Designing a minibinder against an SCP2 domain-containing protein

The target, an SCP2 domain-containing protein from Euteleostomi: MRRSAAGHRRSDSLGAGRDDAVRSQTGGLQSDLVFAEIGRRIRDAGQELVKKVNAVFGWEISRDGRTVREWTMDLKTGGGSLRSGASKADVIFTVSDEDFMEVVKGKLNPQKAFFSGKLKVRGNIMLSQKLEAVLKDYAKL

The starting binder, 71 residues long: QSKREQFRQYKYFFNEYMIEQIEKNENKAEARKAFKEAKKVMKRYLKDFFDEDFEKEMEEAFEYFESLLDQ

Predicted structure:
């Protein structure tokens, strides 16, 4: 079992290398908490957001340049929904977990993320103008 | 007018981003790399607008920053 070199280490290199690999494979992402709360808010009051957005957003959350989560945020049909996994979408955003959290916390301006390539957009890029409506009020999570 | 406001917001943030990159990077090669990427991203965005005035305004901004990076 190889010890992960990716994270900041405590001195105890826990050459119990299995723990590092398991942590890498089973660790939750900070964005998972945000998407869980988004799902709850859509269930409770998604109709307003559907009216504002009228689109299906795909999300690809990456770690070390590799997509590790996919979400489909349907803000077009019914009262809306959030599902794990990829599906047909009007726009797809690709962003690392860390950068996603920086955007949510207001520490990374979405437009700066866009121009620096930290937030990649495929499909109808005009829909990126609606990111504020979608990510509003999650900074305290 | 909504499209005009959206365009001006994106142009404003493009300009702010490029100013920051030029000030941050004493090495002009890094600032040129940032410019190339930001220009590519902005041009992709502009394809959805179909507005010759916006394209002209952005080309002027591109020329300005290219000139700064060539000094």
């Amino acid at each position: 079992m190889r010890r992960s070199a990716a994270g900041h280490r405590r001195s105890d290199s826990l050459g119990a290398g299995r723990d590092d690999a398991v942590r890498s494979q089973t660790g939750g992402l900070q964005s998972d908490l945000v998407f869980a709360e988004i799902g709850r808010r859509i269930r409770d009051a998604g109709q307003e957001l559907v009216k504002k957005v009228n689109a299906v957003f795909g999300w690809e959350i990456s770690r070390d340049g590799r997509t590790v989560r996919e979400w489909t945020m349907d803000l077009k049909t019914g009262g809306g929904s959030l599902r794990s996994g990829a599906s047909k979408a009007d726009v797809i955003f690709t962003v690392s977990d860390e950068d996603f959290m920086e955007v949510v916390k207001g520490k990374l301006n979405p437009q700066k993320a866009f121009f620096s390539g930290k937030l990649k957009v495929r499909g109808n890029i005009m829909l990126s103008q609606k990111l504020e409506a979608v990510l509003k009020d999650y900074a305290k999570l | 007018q909504s499209k005009r406001e959206q365009f001006r917001q994106y142009k404003y943030f493009f300009n702010e981003y490029m100013i920051e990159q030029i000030e941050k990077n004493e090495n002009k090669a890094e600032a040129r790399k940032a410019f190339k990427e930001a220009k590519k991203v902005m041009k992709r965005y502009l394809k959805d607008f179909f507005d010759e005035d916006f394209e002209k305004e952005m080309e002027e901004a591109f020329e300005y920053f290219e000139s700064l990076l060539d000094q």

The site on the target comprises a helical stretch bearing Gln111, Lys112, Phe114 and Phe115, a strand from Lys120 to Arg122, and a loop leading to the helical Ile125, Met126 and Gln129. The starting binder meets the target with its first two helices.

All structures and outcomes here are computed, not measured, and real binding may differ. Each design is compared with the best so far, the incumbent, and substitutions are always in the binder.

Phe13, in the binder's first helix, rests against target Asn109 and Gln111. Is it true that p.Phe13Tyr would impair predicted recognition of the target? Not true; it stays about steady. Tyrosine keeps the ring and the Gln111 contact, and its hydroxyl brings no evident gain. The starting design remains the incumbent.

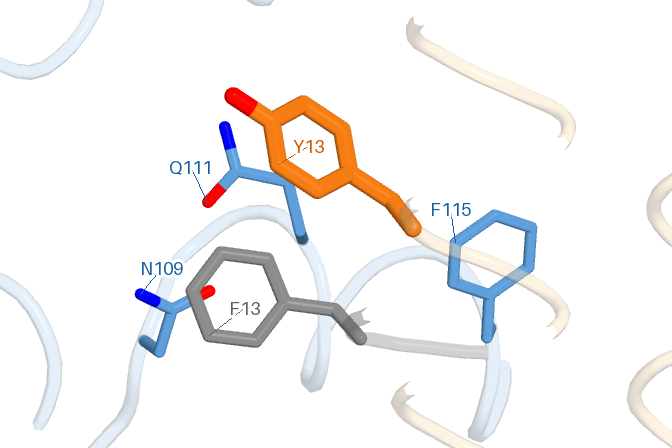
The p.Phe13Tyr substitution beside target Asn109, Gln111 and Phe115, with the old side chain gray, the new one orange and target residues blue. Here and below, any dashes link polar atoms that lie close in one sampled model; the text follows the consensus of the predictions, so the two can differ.

Ala38, in the second helix, sits against target Phe115. Might the p.Ala38Leu variant be expected to bind more poorly? Yes, poorer binding is expected, and no reliable bound arrangement emerges. Leucine is hydrophobic, but probably too bulky for so close an approach to the target's ring.

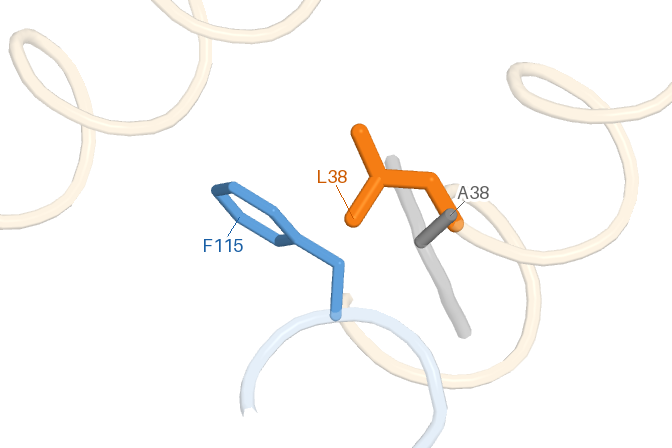
The p.Ala38Leu substitution beside target Phe115.

Phe14 meets the same target Phe115 from the first helix. Assume p.Phe14Ser were introduced. Is binding predicted to drop? Yes, it is predicted to drop, and the binder's placement becomes uncertain. A small polar serine likely cannot replace the nonpolar surface that one ring offers another.

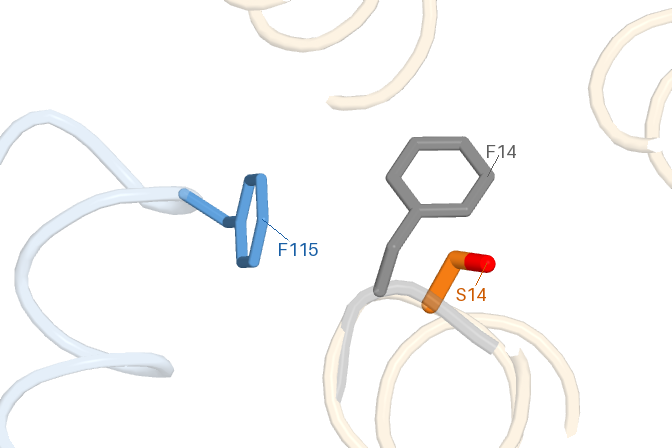
The p.Phe14Ser variant superposed on the earlier pose, with target Phe115.

Consider p.Phe13Glu, which replaces the ring beside target Asn109 and Gln111 with a carboxylate. Is it true that predicted recognition would suffer? True, it would, and the complex is no longer modelled with confidence. A flat ring can lie along side-chain amides, whereas a charged group probably pays to shed its water there.

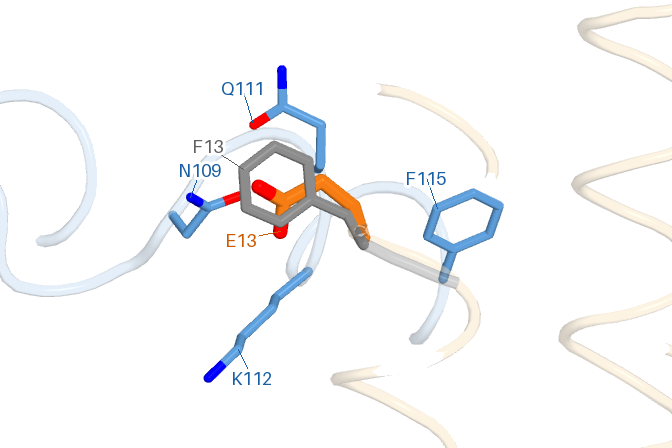
The p.Phe13Glu variant superposed on the earlier pose, with target Asn109, Gln111, Lys112 and Phe115.

Might p.Phe14Gln, which puts an amide where the ring touches target Phe115, be expected to weaken binding? Yes, far poorer binding is expected, with no dependable pose. Glutamine reaches farther than serine, so length alone does not seem to replace a hydrophobic ring.

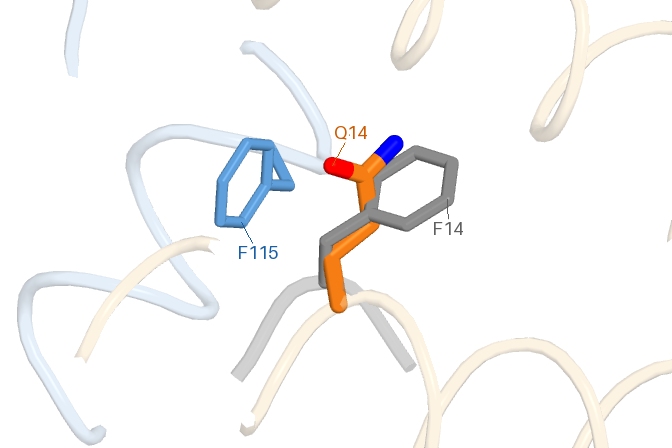
The p.Phe14Gln variant superposed on the earlier pose, with target Phe115.

Tyr45, in the second helix, lies against target Phe114 and Ile125. Assume p.Tyr45Trp were introduced. Is binding predicted to drop? No, it is predicted to rise, and this design becomes the incumbent. Trp45 keeps the Ile125 contact but not the one with Phe114. Its broader ring may suit that nonpolar surface in this pose, though the contacts alone do not show why it gains.

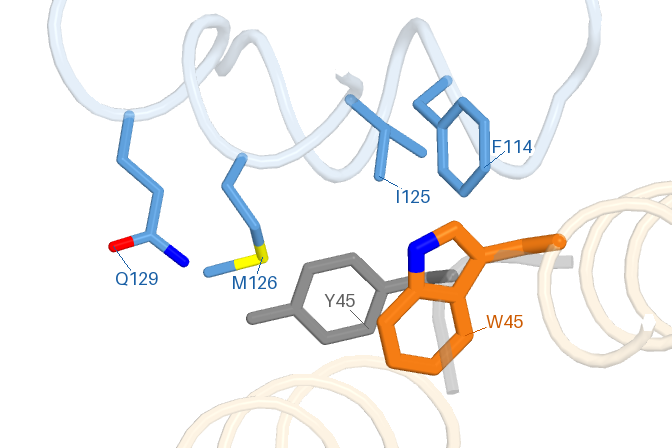
The p.Tyr45Trp substitution with target Phe114, Ile125, Met126 and Gln129.

Gln1, at the binder's unstructured tip, only grazes target Met126. Is it true that p.Gln1Met would impair predicted recognition? Not true; it would improve, so Met1 joins Trp45 in the incumbent. The methionine makes no lasting contact with the target, leaving the gain unexplained.

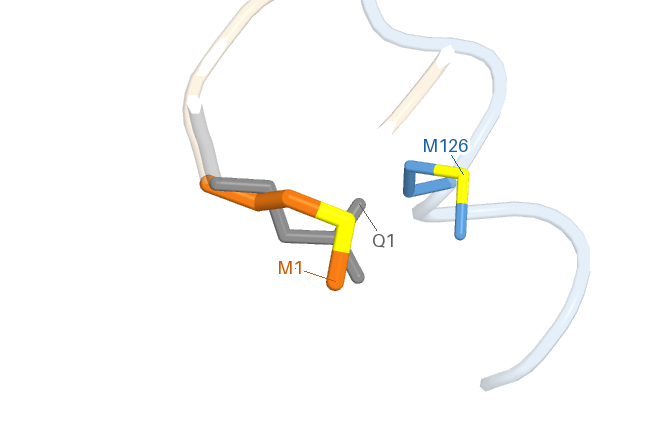
The p.Gln1Met substitution near target Met126, with the old binder superposed on the new pose.

In this incumbent, Tyr10 of the first helix nestles against target Phe114 and Ile125. Might the p.Tyr10Leu variant be expected to bind more poorly? Yes, much poorer binding is expected, and the docking becomes unreliable. Leucine keeps the hydrophobicity but gives up the ring and hydroxyl, so being nonpolar is apparently not enough.

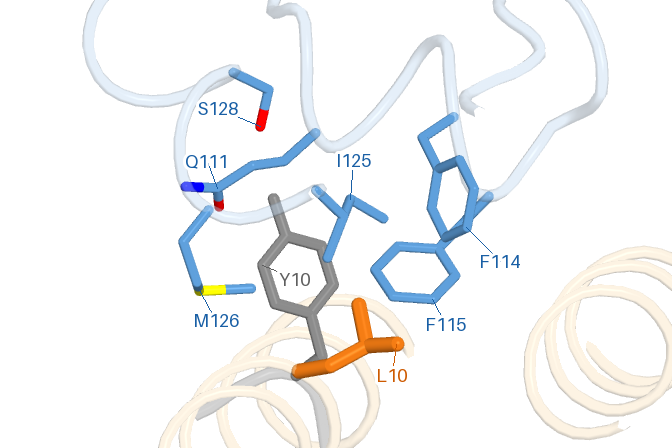
The p.Tyr10Leu substitution with target residues including Phe114, Phe115 and Ile125.

Phe14 still touches target Phe115. Assume p.Phe14Asn were introduced. Is binding predicted to drop? Yes, it is predicted to drop steeply, without a trustworthy pose. Like serine and glutamine, asparagine is polar and probably covers Phe115 badly. It is also a poor helix former.

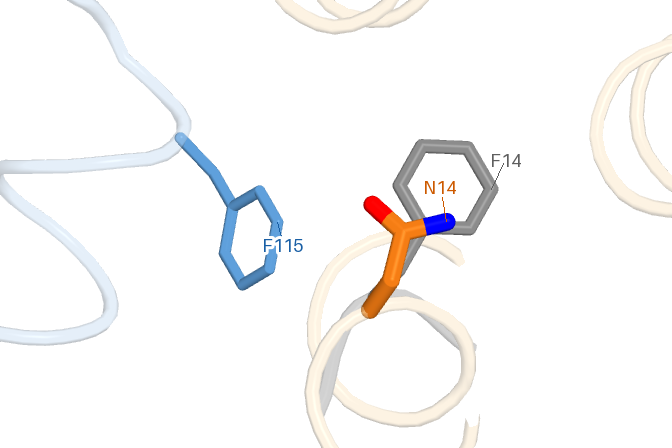
The p.Phe14Asn variant superposed on the earlier pose, with target Phe115.

Glu63, in the third helix, has no regular contact with the target. Is it true that p.Glu63Asp would impair predicted recognition? True, it would. Asp63 also stays clear of the target. Elsewhere, binder Gln9 gains a hydrogen bond to target Gln129 and binder Tyr17 a contact with target Ser116, which does not explain a loss. Aspartate's weaker preference for helices might.

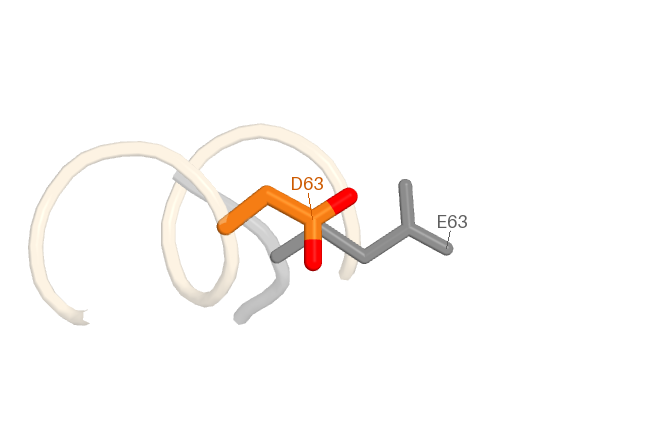
The p.Glu63Asp substitution, with no target residue near enough to draw.

Gln9, in the first helix, leans on target Met126. Might the p.Gln9Tyr variant be expected to bind more poorly? Yes, far poorer binding is expected, and the binder has no convincing placement. Rings often pair well with methionine, but this spot may need a slimmer, more flexible side chain.

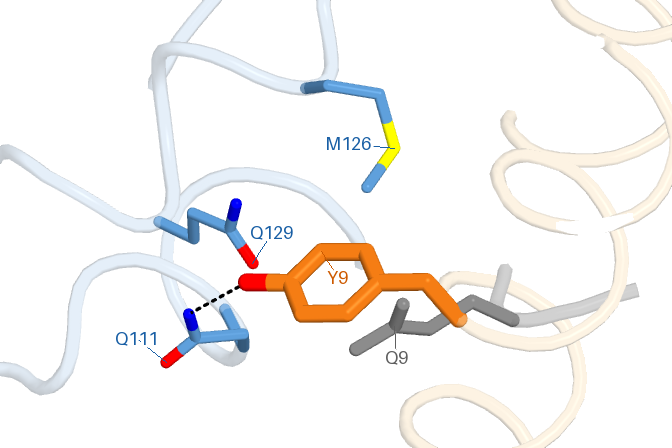
The p.Gln9Tyr substitution with target Gln111, Met126 and Gln129.

Met1 has no steady partner on the target. Assume p.Met1Ile were introduced. Is binding predicted to drop? Yes, it is predicted to drop, although Ile1 does touch target Met126. An added hydrophobic contact does not guarantee a better design, and the preference for methionine remains unexplained.

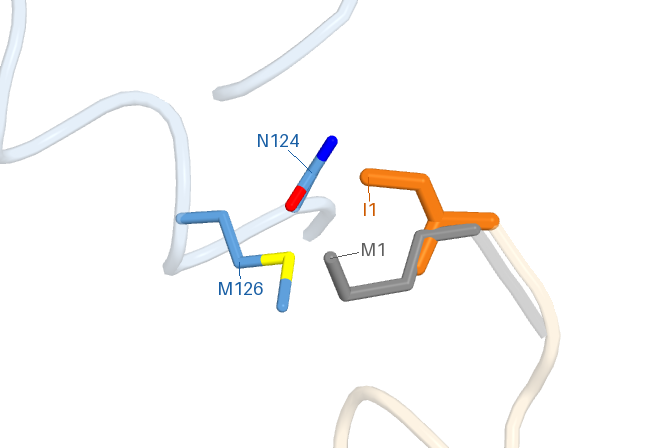
The p.Met1Ile substitution near target Asn124 and Met126, with the old binder superposed on the new pose.

Phe13 now lies against target Gln111 and Phe115. Is it true that p.Phe13Asp would impair predicted recognition? True, and severely, with no credible complex. As with glutamate, the likely cost is a lost ring and a negative charge placed against uncharged surface.

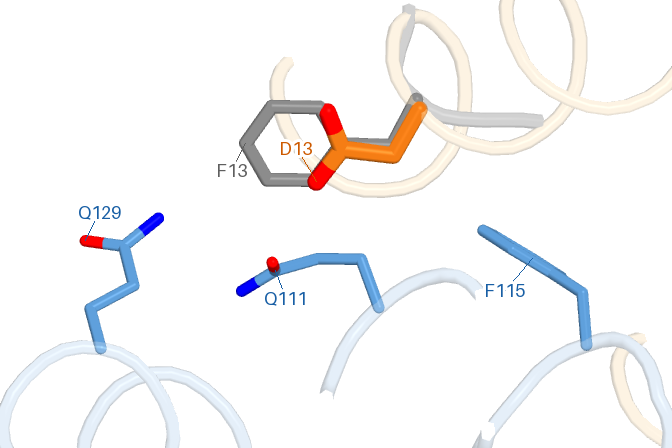
The p.Phe13Asp variant superposed on the earlier pose, with target Gln111, Phe115 and Gln129.

Might p.Tyr10Val, which puts a short branched side chain in place of the ring against target Phe114 and Ile125, be expected to weaken binding? Yes, poorer binding is expected, though the loss is smaller than with leucine. Val10 touches target Phe115 instead. Neither aliphatic residue seems able to reproduce tyrosine's fit.

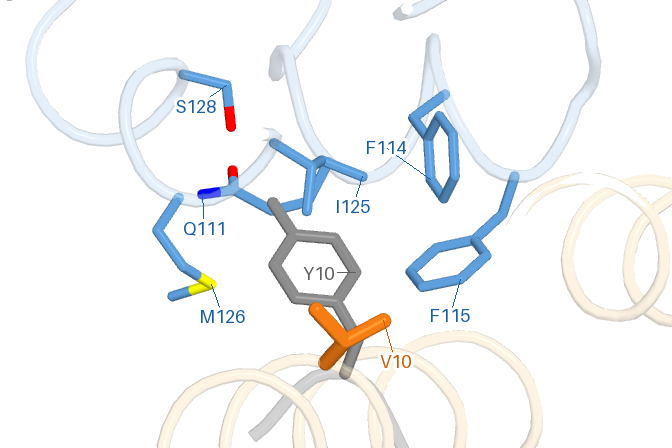
The p.Tyr10Val substitution with target residues including Phe114, Phe115 and Ile125.

Phe13 contacts target Gln111 and Phe115, and Phe14 shares Phe115. Assume p.Phe13Leu and p.Phe14Ile were introduced together. Is binding predicted to drop? Yes, it is predicted to drop sharply, leaving the pose in doubt. Both positions stay hydrophobic, which suggests that ring shape or size matters, but the loss cannot be assigned to either substitution.

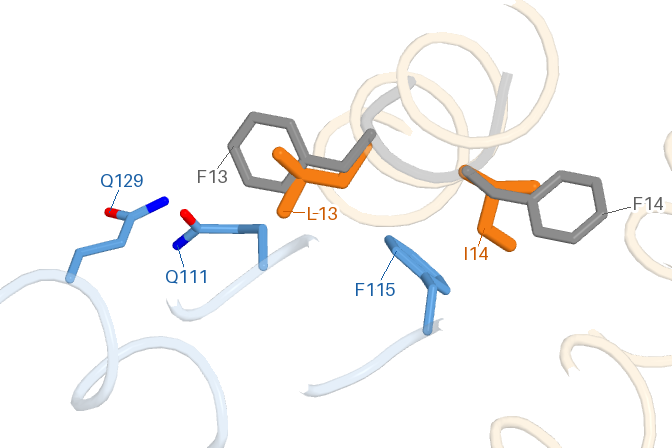
The p.Phe13Leu and p.Phe14Ile variant superposed on the earlier pose, with target Gln111, Phe115 and Gln129.

Consider p.Ala38Glu, at the methyl group that meets target Phe115. Is it true that predicted recognition would suffer? True, it would suffer greatly, and no secure pose is found. Like leucine, glutamate probably crowds a tight spot, and it also brings a charge to a nonpolar ring.

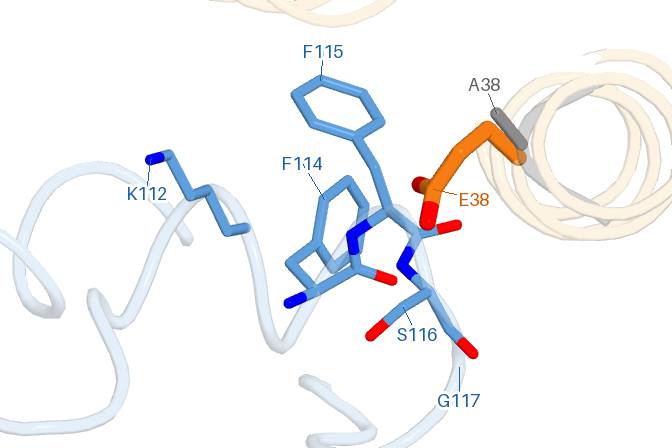
The p.Ala38Glu variant superposed on the earlier pose, with target residues including Phe114, Phe115 and Ser116.

The incumbent carries Met1 and Trp45, with Phe13 against target Gln111 and Phe115. Might p.Phe13Tyr be expected to weaken binding in this setting? No; the variant is predicted to bind better and becomes the incumbent. Tyr13 forms a backbone hydrogen bond with target Gln111 and packs against Gln111, Phe114, Phe115 and Ile125. The same substitution was neutral in the starting design, so its value probably depends on how the rest of the binder seats the ring.

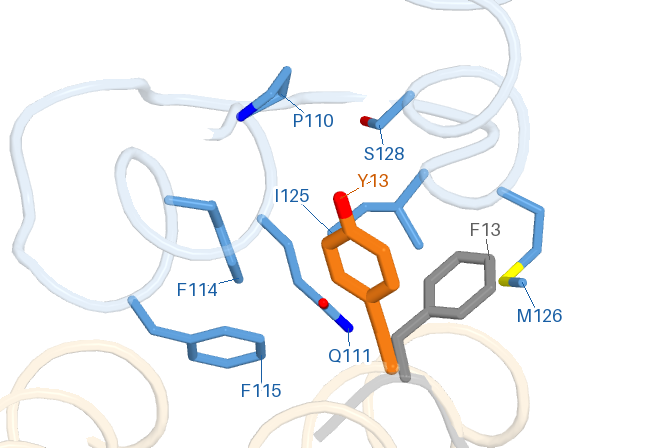
The p.Phe13Tyr substitution with target residues including Gln111, Phe114, Phe115 and Ile125, with the old binder superposed on the new pose.

Lys39, in the second helix, makes no sustained contact with the target. Assume p.Lys39Arg were introduced. Is binding predicted to drop? Yes, it is predicted to fall a long way, and the pose becomes uncertain. The charge is unchanged, and the contacts offer no explanation.

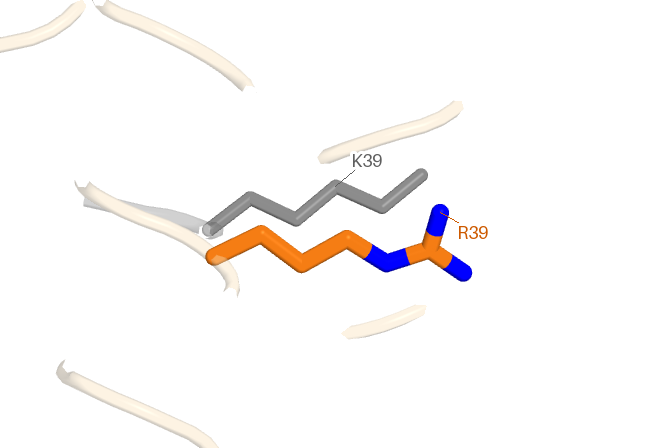
The p.Lys39Arg substitution, with no target residue near enough to draw.

Glu20, in the first helix, began in a salt bridge with target Lys112 but now only brushes Gln111, while Trp45 no longer holds any steady contact. Is it true that p.Glu20Lys together with p.Trp45Tyr would impair predicted recognition? Not true; it would improve, and both are kept. Lys20 hydrogen bonds to target Gln111. The restored Tyr45 lies against target Phe114 and hydrogen bonds to the backbone of Val121. Both polar contacts could help, but neither substitution can be credited alone.

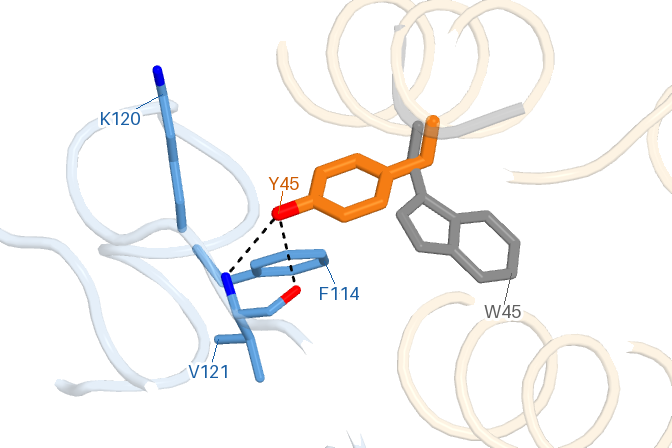
The p.Trp45Tyr substitution with target Phe114, Lys120 and Val121.

This last incumbent is the best design overall. It differs from the start by p.Gln1Met, p.Phe13Tyr and p.Glu20Lys, and is predicted to bind far better, with a confidently modelled interface.

Its sequence: MSKREQFRQYKYYFNEYMIKQIEKNENKAEARKAFKEAKKVMKRYLKDFFDEDFEKEMEEAFEYFESLLDQ

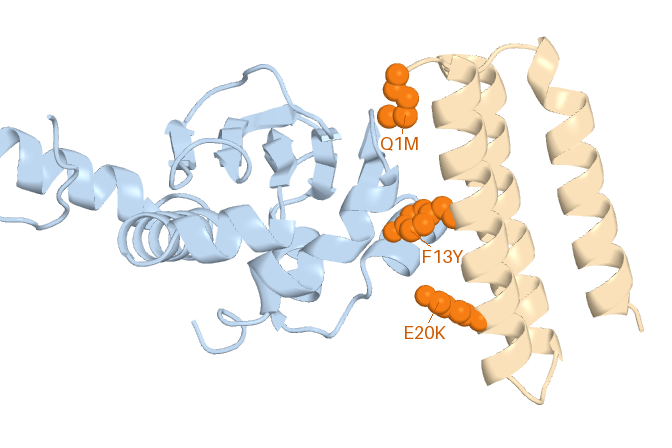
The whole final complex, with the target pale blue, the binder pale orange and side chains that differ from the start as orange spheres.

The predictions favor a binder that wraps target Phe114, Phe115 and Ile125 in aromatic side chains. Binder Tyr10, Tyr13 and Phe14 form the center, supported by Tyr17, Val41 and Met42, whose alternatives are untested. Position 38 favors a small alanine, close enough for a backbone-to-backbone hydrogen bond with target Phe115. Position 45 accommodates a ring, with tyrosine or tryptophan depending on context.

Around this center, the favored design offers hydrogen bonds: binder Tyr10 and Tyr45 to the backbone of target Val121, Gln9 to target Asn124, and Lys20 to target Gln111. Methionine is the best residue tried at position 1, and it ends up against target Asn124.

The predictions argue against aliphatic residues at 10, acids at 13, polar residues at 14, losing the rings at 13 and 14 together, bulk or charge at 38, and tyrosine at 9. Even conservative substitutions away from the interface, as at 39 and 63, can be costly in the model.